Biochemist: The target is an ABM domain-containing protein from Lactococcus, with this sequence: MIIVNAKFFIKDEKREEFLRDTEELIASSRQEEGCLTYDLYEAVLSTNEFVMIENWASLETIEKHNTNPLLLAFAQNISKYSVKKPELQIVEKGVK

The starting minibinder is: MSLYEKLADKLLELLEEGQILAYFEFDGDKLYLIREDGSREEAKEIAEELKKKIEEDGSFEVDVGGIRVYVTKDGNKVKFLIPF

Co-folded model of the target and the binder:
């Protein structure tokens, strides 16, 4: 199982655009085979700081996620929404 | 050029070709790029450095044309993930 935490730091004026794009991406990702969890959270005490918490069955399922056109569009657009680049943590369960 | 620059250049070529599921695979000390159609190309220029880097760290990130790409080991394969 692969755990992904992607933290986003979003410009206030881009908040609505970011949220709209992630709604579509979340809906699409949740339908992908091997997507176990795909949820967006906002930090209660830090407005416009978000984390996407993802669980994937295997590396293979996350590789197939690369082919999602909504993911590609999101990855190309995230820099213009962000005050700084995303922070990423990817952990394979049971590997050190 | 550093390993990161060489790898970023190759991955950018692959993205421009639409080879989103391409990966590297080691066969001993030789490294091969495997494309989606199954074709193989030996990647001599990066083989030693990539083997060392992936053995030391297991994974690392490369900026490919403004997209952050996570590079990770899976057995004898080296795979690329868009980590969102």
């Amino acid at each position: 199982m692969i755990i992904v935490n992607a933290k986003f730091f979003i410009k206030d004026e881009k908040r609505e655009e970011f949220l709209r794009d992630t709604e579509e991406l979340i809906a699409s990702s949740r339908q992908e085979e091997g997507c176990l969890t795909y949820d967006l959270y906002e930090a209660v005490l830090s407005t416009n700081e978000f984390v996407m918490i993802e669980n994937w069955a295997s590396l293979e399922t996350i590789e197939k996620h690369n082919t999602n056109p909504l993911l590609l569009a999101f990855a190309q657009n995230i820099s213009k929404y962000s005050v700084k680049k995303p922070e990423l943590q990817i952990v394979e369960k049971g590997v050190k | 050029m550093s390993l990161y620059e060489k790898l970023a250049d190759k991955l950018l070529e692959l993205l421009e070709e639409g080879q989103i599921l391409a990966y590297f695979e080691f066969d001993g000390d030789k490294l091969y790029l495997i494309r989606e159609d199954g074709s193989r190309e030996e990647a001599k220029e990066i083989a030693e450095e990539l083997k060392k880097k992936i053995e030391e760290d297991g994974s690392f990130e490369v900026d490919v044309g403004g997209i952050r790409v996570y590079v990770t080991k899976d057995g004898n394969k080296v795979k690329f993930l868009i980590p969102f």

Structural biologist: Every structure and outcome here is a computational prediction, not an assay result.

Biochemist: Does the binder mutation K79E weaken or strengthen binding to the target?

Structural biologist: It weakens predicted binding. K79, on a binder strand, forms a salt bridge with the target's E63. Glutamate would put two negative charges together, which probably explains why this candidate has no reliable modelled position. The parent sequence, meaning the best so far, keeps lysine.

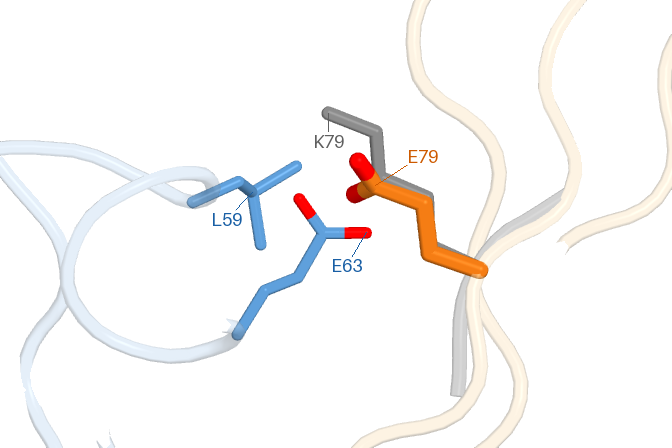
K79E overlaid on the parent's pose near target L59 and E63, with the old side chain gray, the new one orange and target residues blue. Here and below, any dashes link polar atoms that lie close in one sampled model; the text counts only contacts that most of the models share.

Biochemist: Assume I82H is introduced. Is binding predicted to drop?

Structural biologist: Yes, it's predicted to drop. The binder's loop residue I82 rests against target L71, and its backbone hydrogen-bonds to target N66. With histidine, no convincing complex emerges. A polar ring may be a poor partner for that leucine.

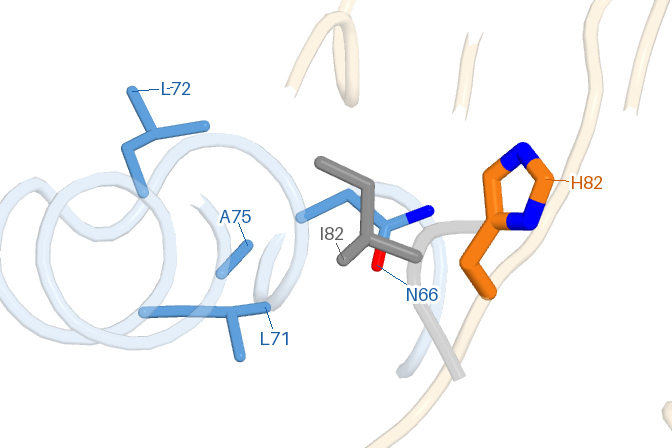
I82H beside target N66, L71, L72 and A75.

Biochemist: Verdict on T72V with L81F?

Structural biologist: Beneficial in the prediction, and both enter the parent sequence. They sit on neighbouring binder strands. T72 only grazes target L59, whereas valine packs against it. F81 keeps leucine's contact with target I62 and trades E63 for L59 and I90, while binder F84 loses touch with target I78. Better coverage of a hydrophobic patch is the likely gain, though neither mutation can be credited alone.

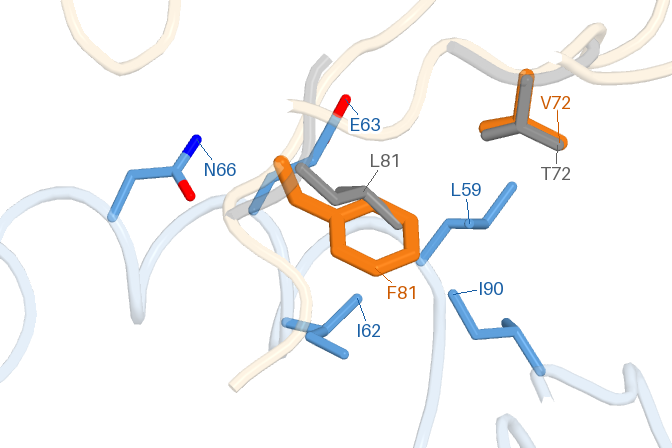
T72V and L81F among target L59, I62, E63 and I90.

Biochemist: Does I82F with F84W weaken or strengthen binding?

Structural biologist: It greatly weakens predicted binding. In the parent, I82 touches target L71, and F84 nestles among target A6, F8, F74, A75, P86 and L88. The candidate can't be placed with confidence. Both replacements are larger, so I suspect crowding at one site or both.

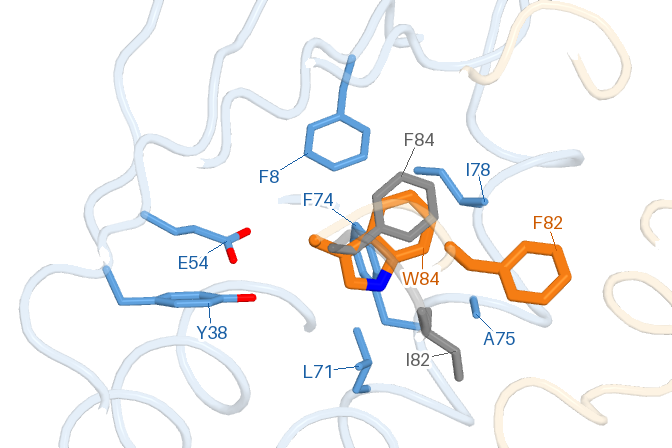
I82F and F84W with target F8, Y38, L71, F74 and A75.

Biochemist: Suppose D74W and P83I go in. Is binding expected to fall?

Structural biologist: Yes, it's expected to fall. Binder D74, on a strand, touches target L59, and binder P83, in the terminal loop, touches target L88. The new arrangement is uncertain. Losing proline's rigid ring might loosen the loop, but the bulky tryptophan could also be responsible.

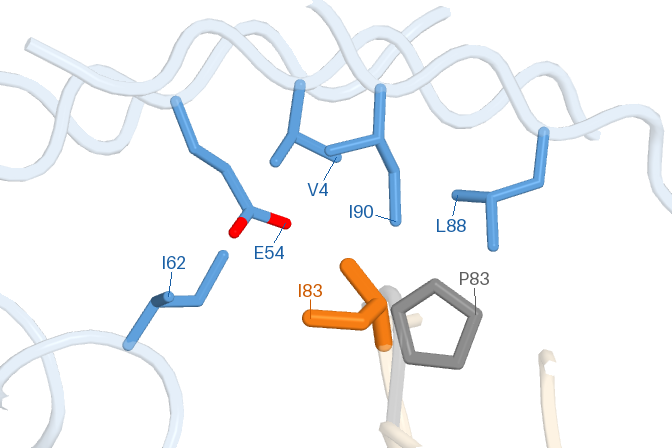
P83I near target V4, I62, L88 and I90.

Biochemist: What's the verdict on V72W?

Structural biologist: Strongly detrimental, as computed. The binder's valine lies against target L59, and tryptophan leaves no trustworthy pose. Since threonine and valine both fit here, the space probably accommodates only a small side chain.

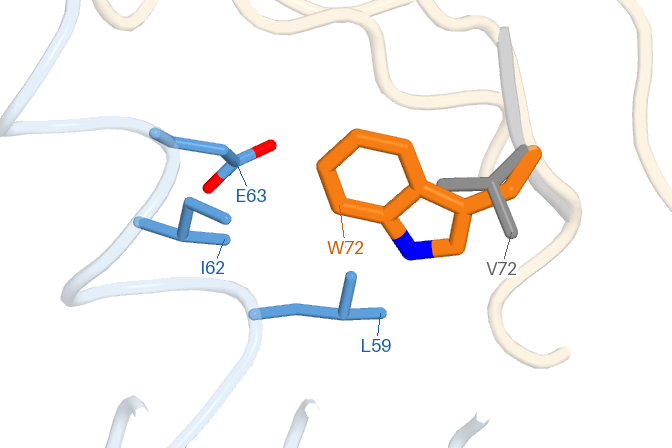
V72W overlaid on the parent's pose beside target L59, I62 and E63.

Biochemist: Does I20Y weaken or strengthen binding?

Structural biologist: It greatly strengthens predicted binding and joins the parent sequence. In this binder loop, isoleucine touches target N66 and T67. Tyrosine keeps both, reaches target L72 and adds a backbone hydrogen bond to N66. The longer aromatic side chain seems to seat the loop more fully against the target's helical surface.

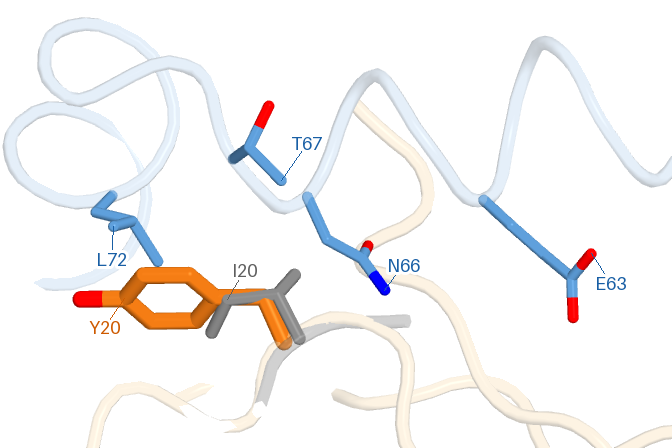
I20Y with target E63, N66, T67 and L72.

Biochemist: Assume E61Q and P83F are introduced. Does predicted binding drop?

Structural biologist: Yes, it's predicted to drop sharply. Binder strand position 61 hardly reaches target L88 either way. F83 keeps proline's contact with target L88 and adds V4 and I62 alongside I90. Elsewhere, binder D63 gains a salt bridge to target K85, while binder L21, R68 and K79 lose packing with target K64, L88 and L59, respectively. These mixed shifts don't clearly explain the drop, though losing proline's backbone constraint may contribute.

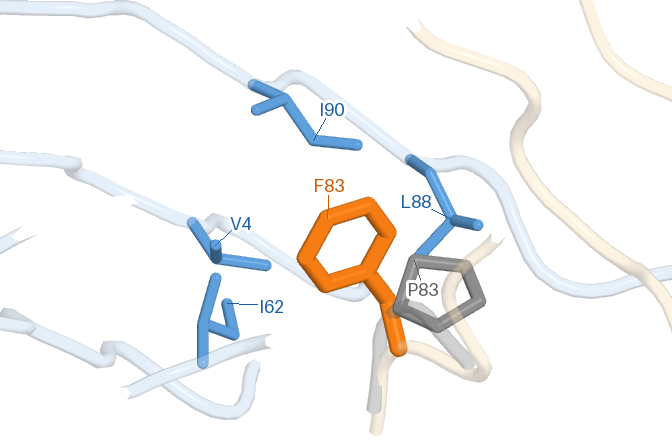
P83F among target V4, I62, L88 and I90.

Biochemist: Verdict on I67F?

Structural biologist: Predicted to be very detrimental. I67, on a binder strand, lies against A75 and Q76 of a target helix. Phenylalanine gives no dependable binding arrangement, perhaps because its broad, rigid ring can't fit so close to the helix.

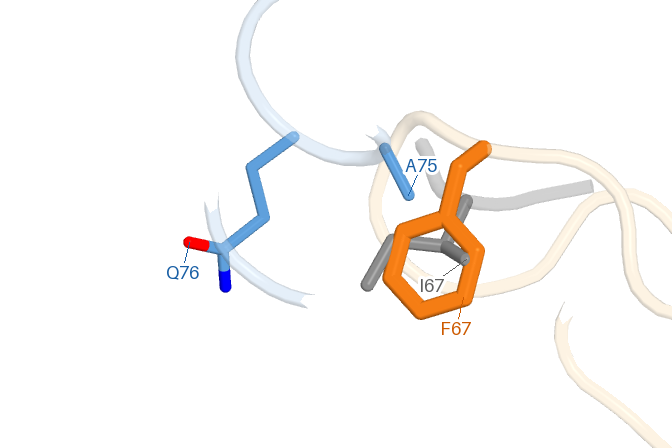
I67F overlaid on the parent's pose next to target A75 and Q76.

Biochemist: Does K77N weaken or strengthen binding?

Structural biologist: Neither; predicted binding is about steady. Neither residue holds a consistent target contact from this binder strand position, which probably explains the tolerance. Binder P83 loses contact with target I90 at no evident cost. The parent sequence keeps K77.

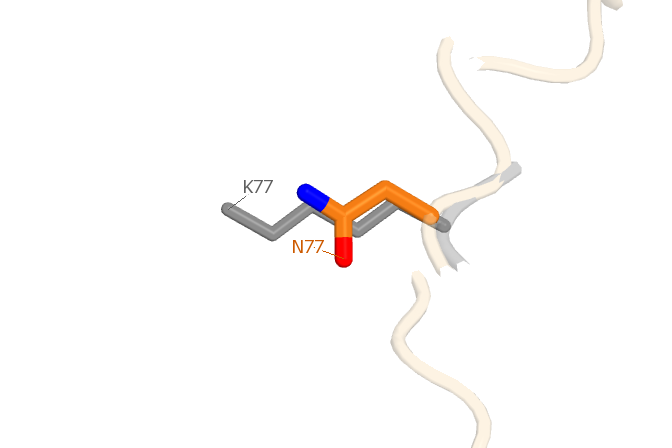
K77N, with no target residue close enough to draw.

Biochemist: Suppose D74H comes with I82W. Is binding predicted to drop?

Structural biologist: Yes, a steep drop is predicted. The parent's D74 and I82 meet target L59 and L71, respectively, but this candidate's contacts are unresolved. Histidine, phenylalanine and tryptophan at binder position 82 all appear in poorer candidates, suggesting that rings fit badly there, although only histidine is seen alone.

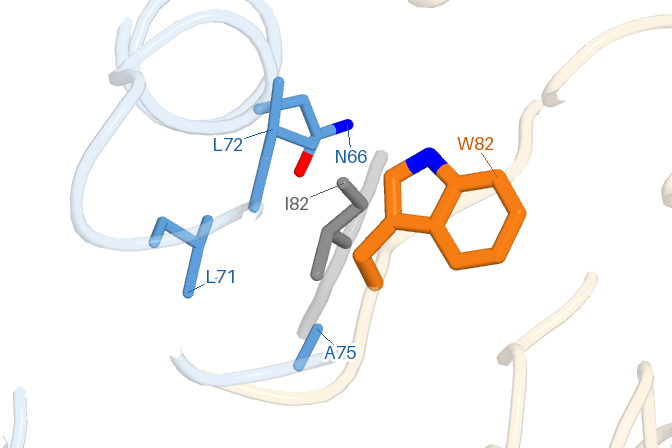
I82W beside target N66, L71, L72 and A75.

Biochemist: And the verdict on R68M?

Structural biologist: Beneficial by prediction, so the parent sequence takes it. On its binder strand, arginine hydrogen-bonds to the backbone of target P86 and touches L88. Methionine gives up the bond and packs against both. Binder E61 also settles onto target L88, while binder P83 leaves target I90. A flexible, uncharged side chain plausibly suits this nonpolar patch better.

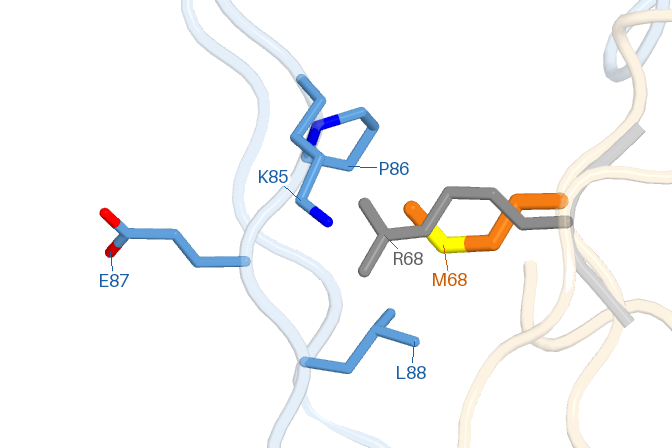
R68M alongside target K85, P86, E87 and L88.

Biochemist: Does F80R weaken or strengthen binding?

Structural biologist: Neither; modelled binding stays roughly level. Binder strand position 80 hydrogen-bonds to target N66 through its backbone with either residue, so the side chain probably matters little. Binder M68 loses its contact with target P86. F80 stays in the parent sequence.

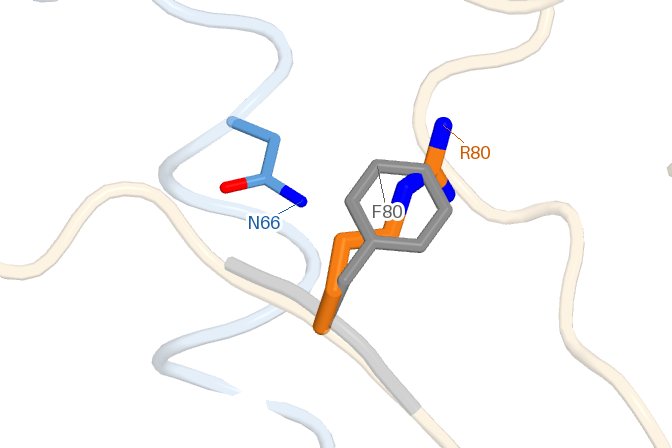
F80R next to target N66.

Biochemist: Assume F81R and P83V are introduced. Is binding expected to drop?

Structural biologist: Yes, it's expected to drop a long way. Binder F81 covers target L59, I62 and I90, and binder P83 meets target L88. The candidate finds no credible placement. Burying a charge among those hydrophobic residues is probably costly, but I can't separate that from losing proline.

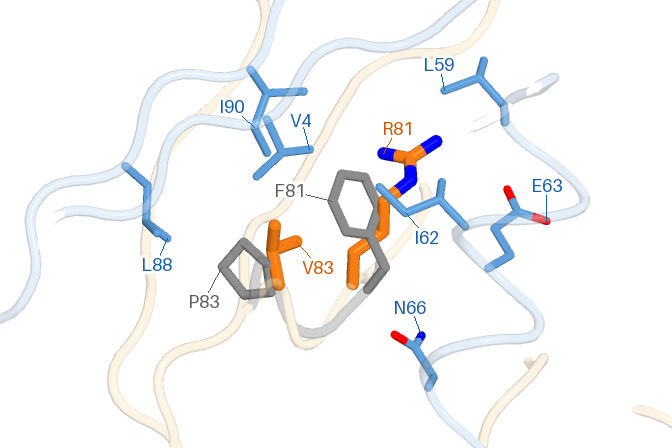
F81R and P83V near target L59, I62, L88 and I90.

Biochemist: Verdict on Y70M with F84I?

Structural biologist: Heavily detrimental in the prediction. Binder strand position 70 touches target I90 either way. I84 keeps the backbone hydrogen bonds to target Y38 and H65, still meets F8 and F74, and adds L71, but loses A6, A75, I78, P86 and L88. Binder E61 also leaves target L88. An underfilled pocket seems likely, though Y70M may contribute.

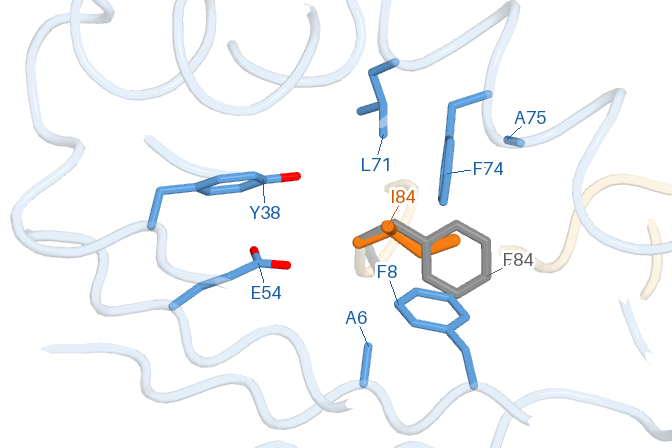
F84I among target A6, F8, Y38, L71 and F74.

Biochemist: Does F84D weaken or strengthen binding?

Structural biologist: It severely weakens predicted binding. The binder's F84 fills a hydrophobic target pocket, and with aspartate there is no well-defined complex. A short, charged side chain would presumably leave a cavity and shed its surrounding water with little in return.

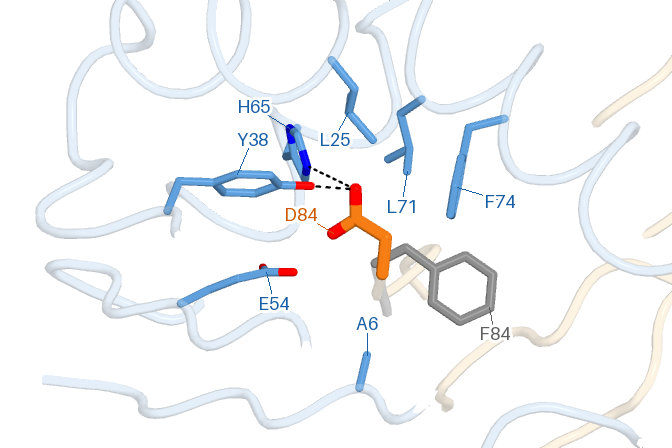
F84D with target A6, Y38, E54, H65 and F74.

Biochemist: Suppose D74W and F81T go in. Is binding predicted to fall?

Structural biologist: Yes, a large fall is predicted. Binder W74 touches target L59, as aspartate does. T81 keeps target I62 and gains a hydrogen bond to N66, but loses L59 and I90. Binder E61 and F84 also lose target L88 and A6, respectively. The new bond may not repay the lost aromatic packing, although tryptophan's share is unknown.

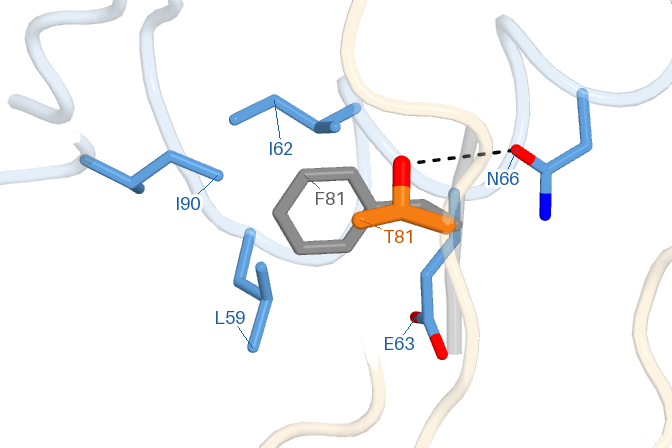
F81T beside target L59, I62, N66 and I90.

Biochemist: Verdict on F81L with P83I?

Structural biologist: Strongly detrimental, as modelled. Binder L81 keeps target L59 and I62 but swaps I90 for E63. Binder I83 reaches beyond target L88 to V4, I62 and I90. Among other shifts, binder L21, E61 and F84 lose target K64, L88 and A6, respectively. The extra packing at 83 may come at the expense of the surrounding fit, and the ring at 81 is gone too.

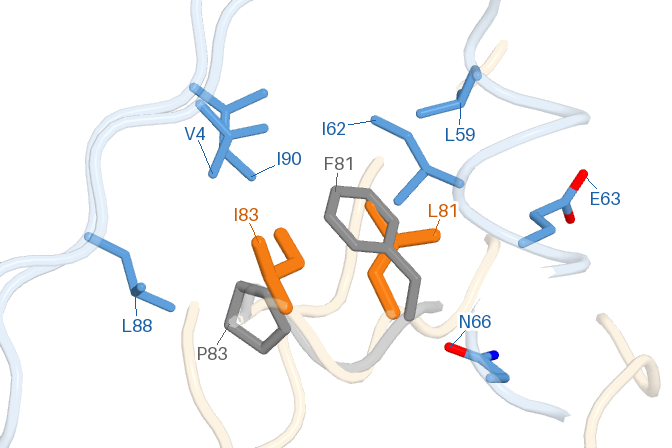
F81L and P83I among target V4, L59, I62, L88 and I90.

Biochemist: Which candidate is best overall?

Structural biologist: The one carrying I20Y, R68M, T72V and L81F. It is predicted to bind far better than the start, with a confidently modelled interface. Its sequence is: MSLYEKLADKLLELLEEGQYLAYFEFDGDKLYLIREDGSREEAKEIAEELKKKIEEDGSFEVDVGGIMVYVVKDGNKVKFFIPF

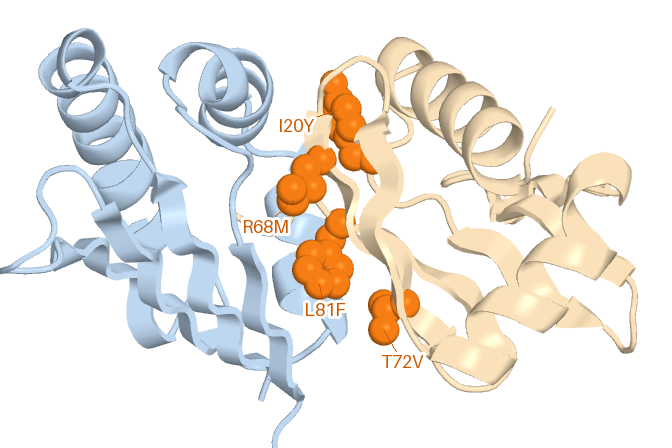
The whole final complex, with the target pale blue, the binder pale orange and side chains that differ from the start as orange spheres.

Biochemist: So what does this target want from a binder?

Structural biologist: The predictions favor hydrophobic side chains sized to each site. On the binder, that means F84 in the pocket around target F8 and F74, Y20 reaching target L72, and M68 over target P86 and L88. Aromatic F81 and small V72 together cover target L59.

They also favor keeping the binder's branched I67 and I82 against the target's helical surface, and its positive K79 opposite target E63. Backbone hydrogen bonds link binder positions 20, 80 and 82 to target N66, and position 84 to target Y38 and H65. Binder positions 77 and 80 tolerate the polar replacements seen here.

In the binder, the predictions argue against negative charge at 79 or 84 and rings at 67, 72 or 82. With less certainty, because those mutations come in pairs, they also disfavor replacing D74 or P83, resizing the hydrophobic side chain at 84, or making 81 small or charged.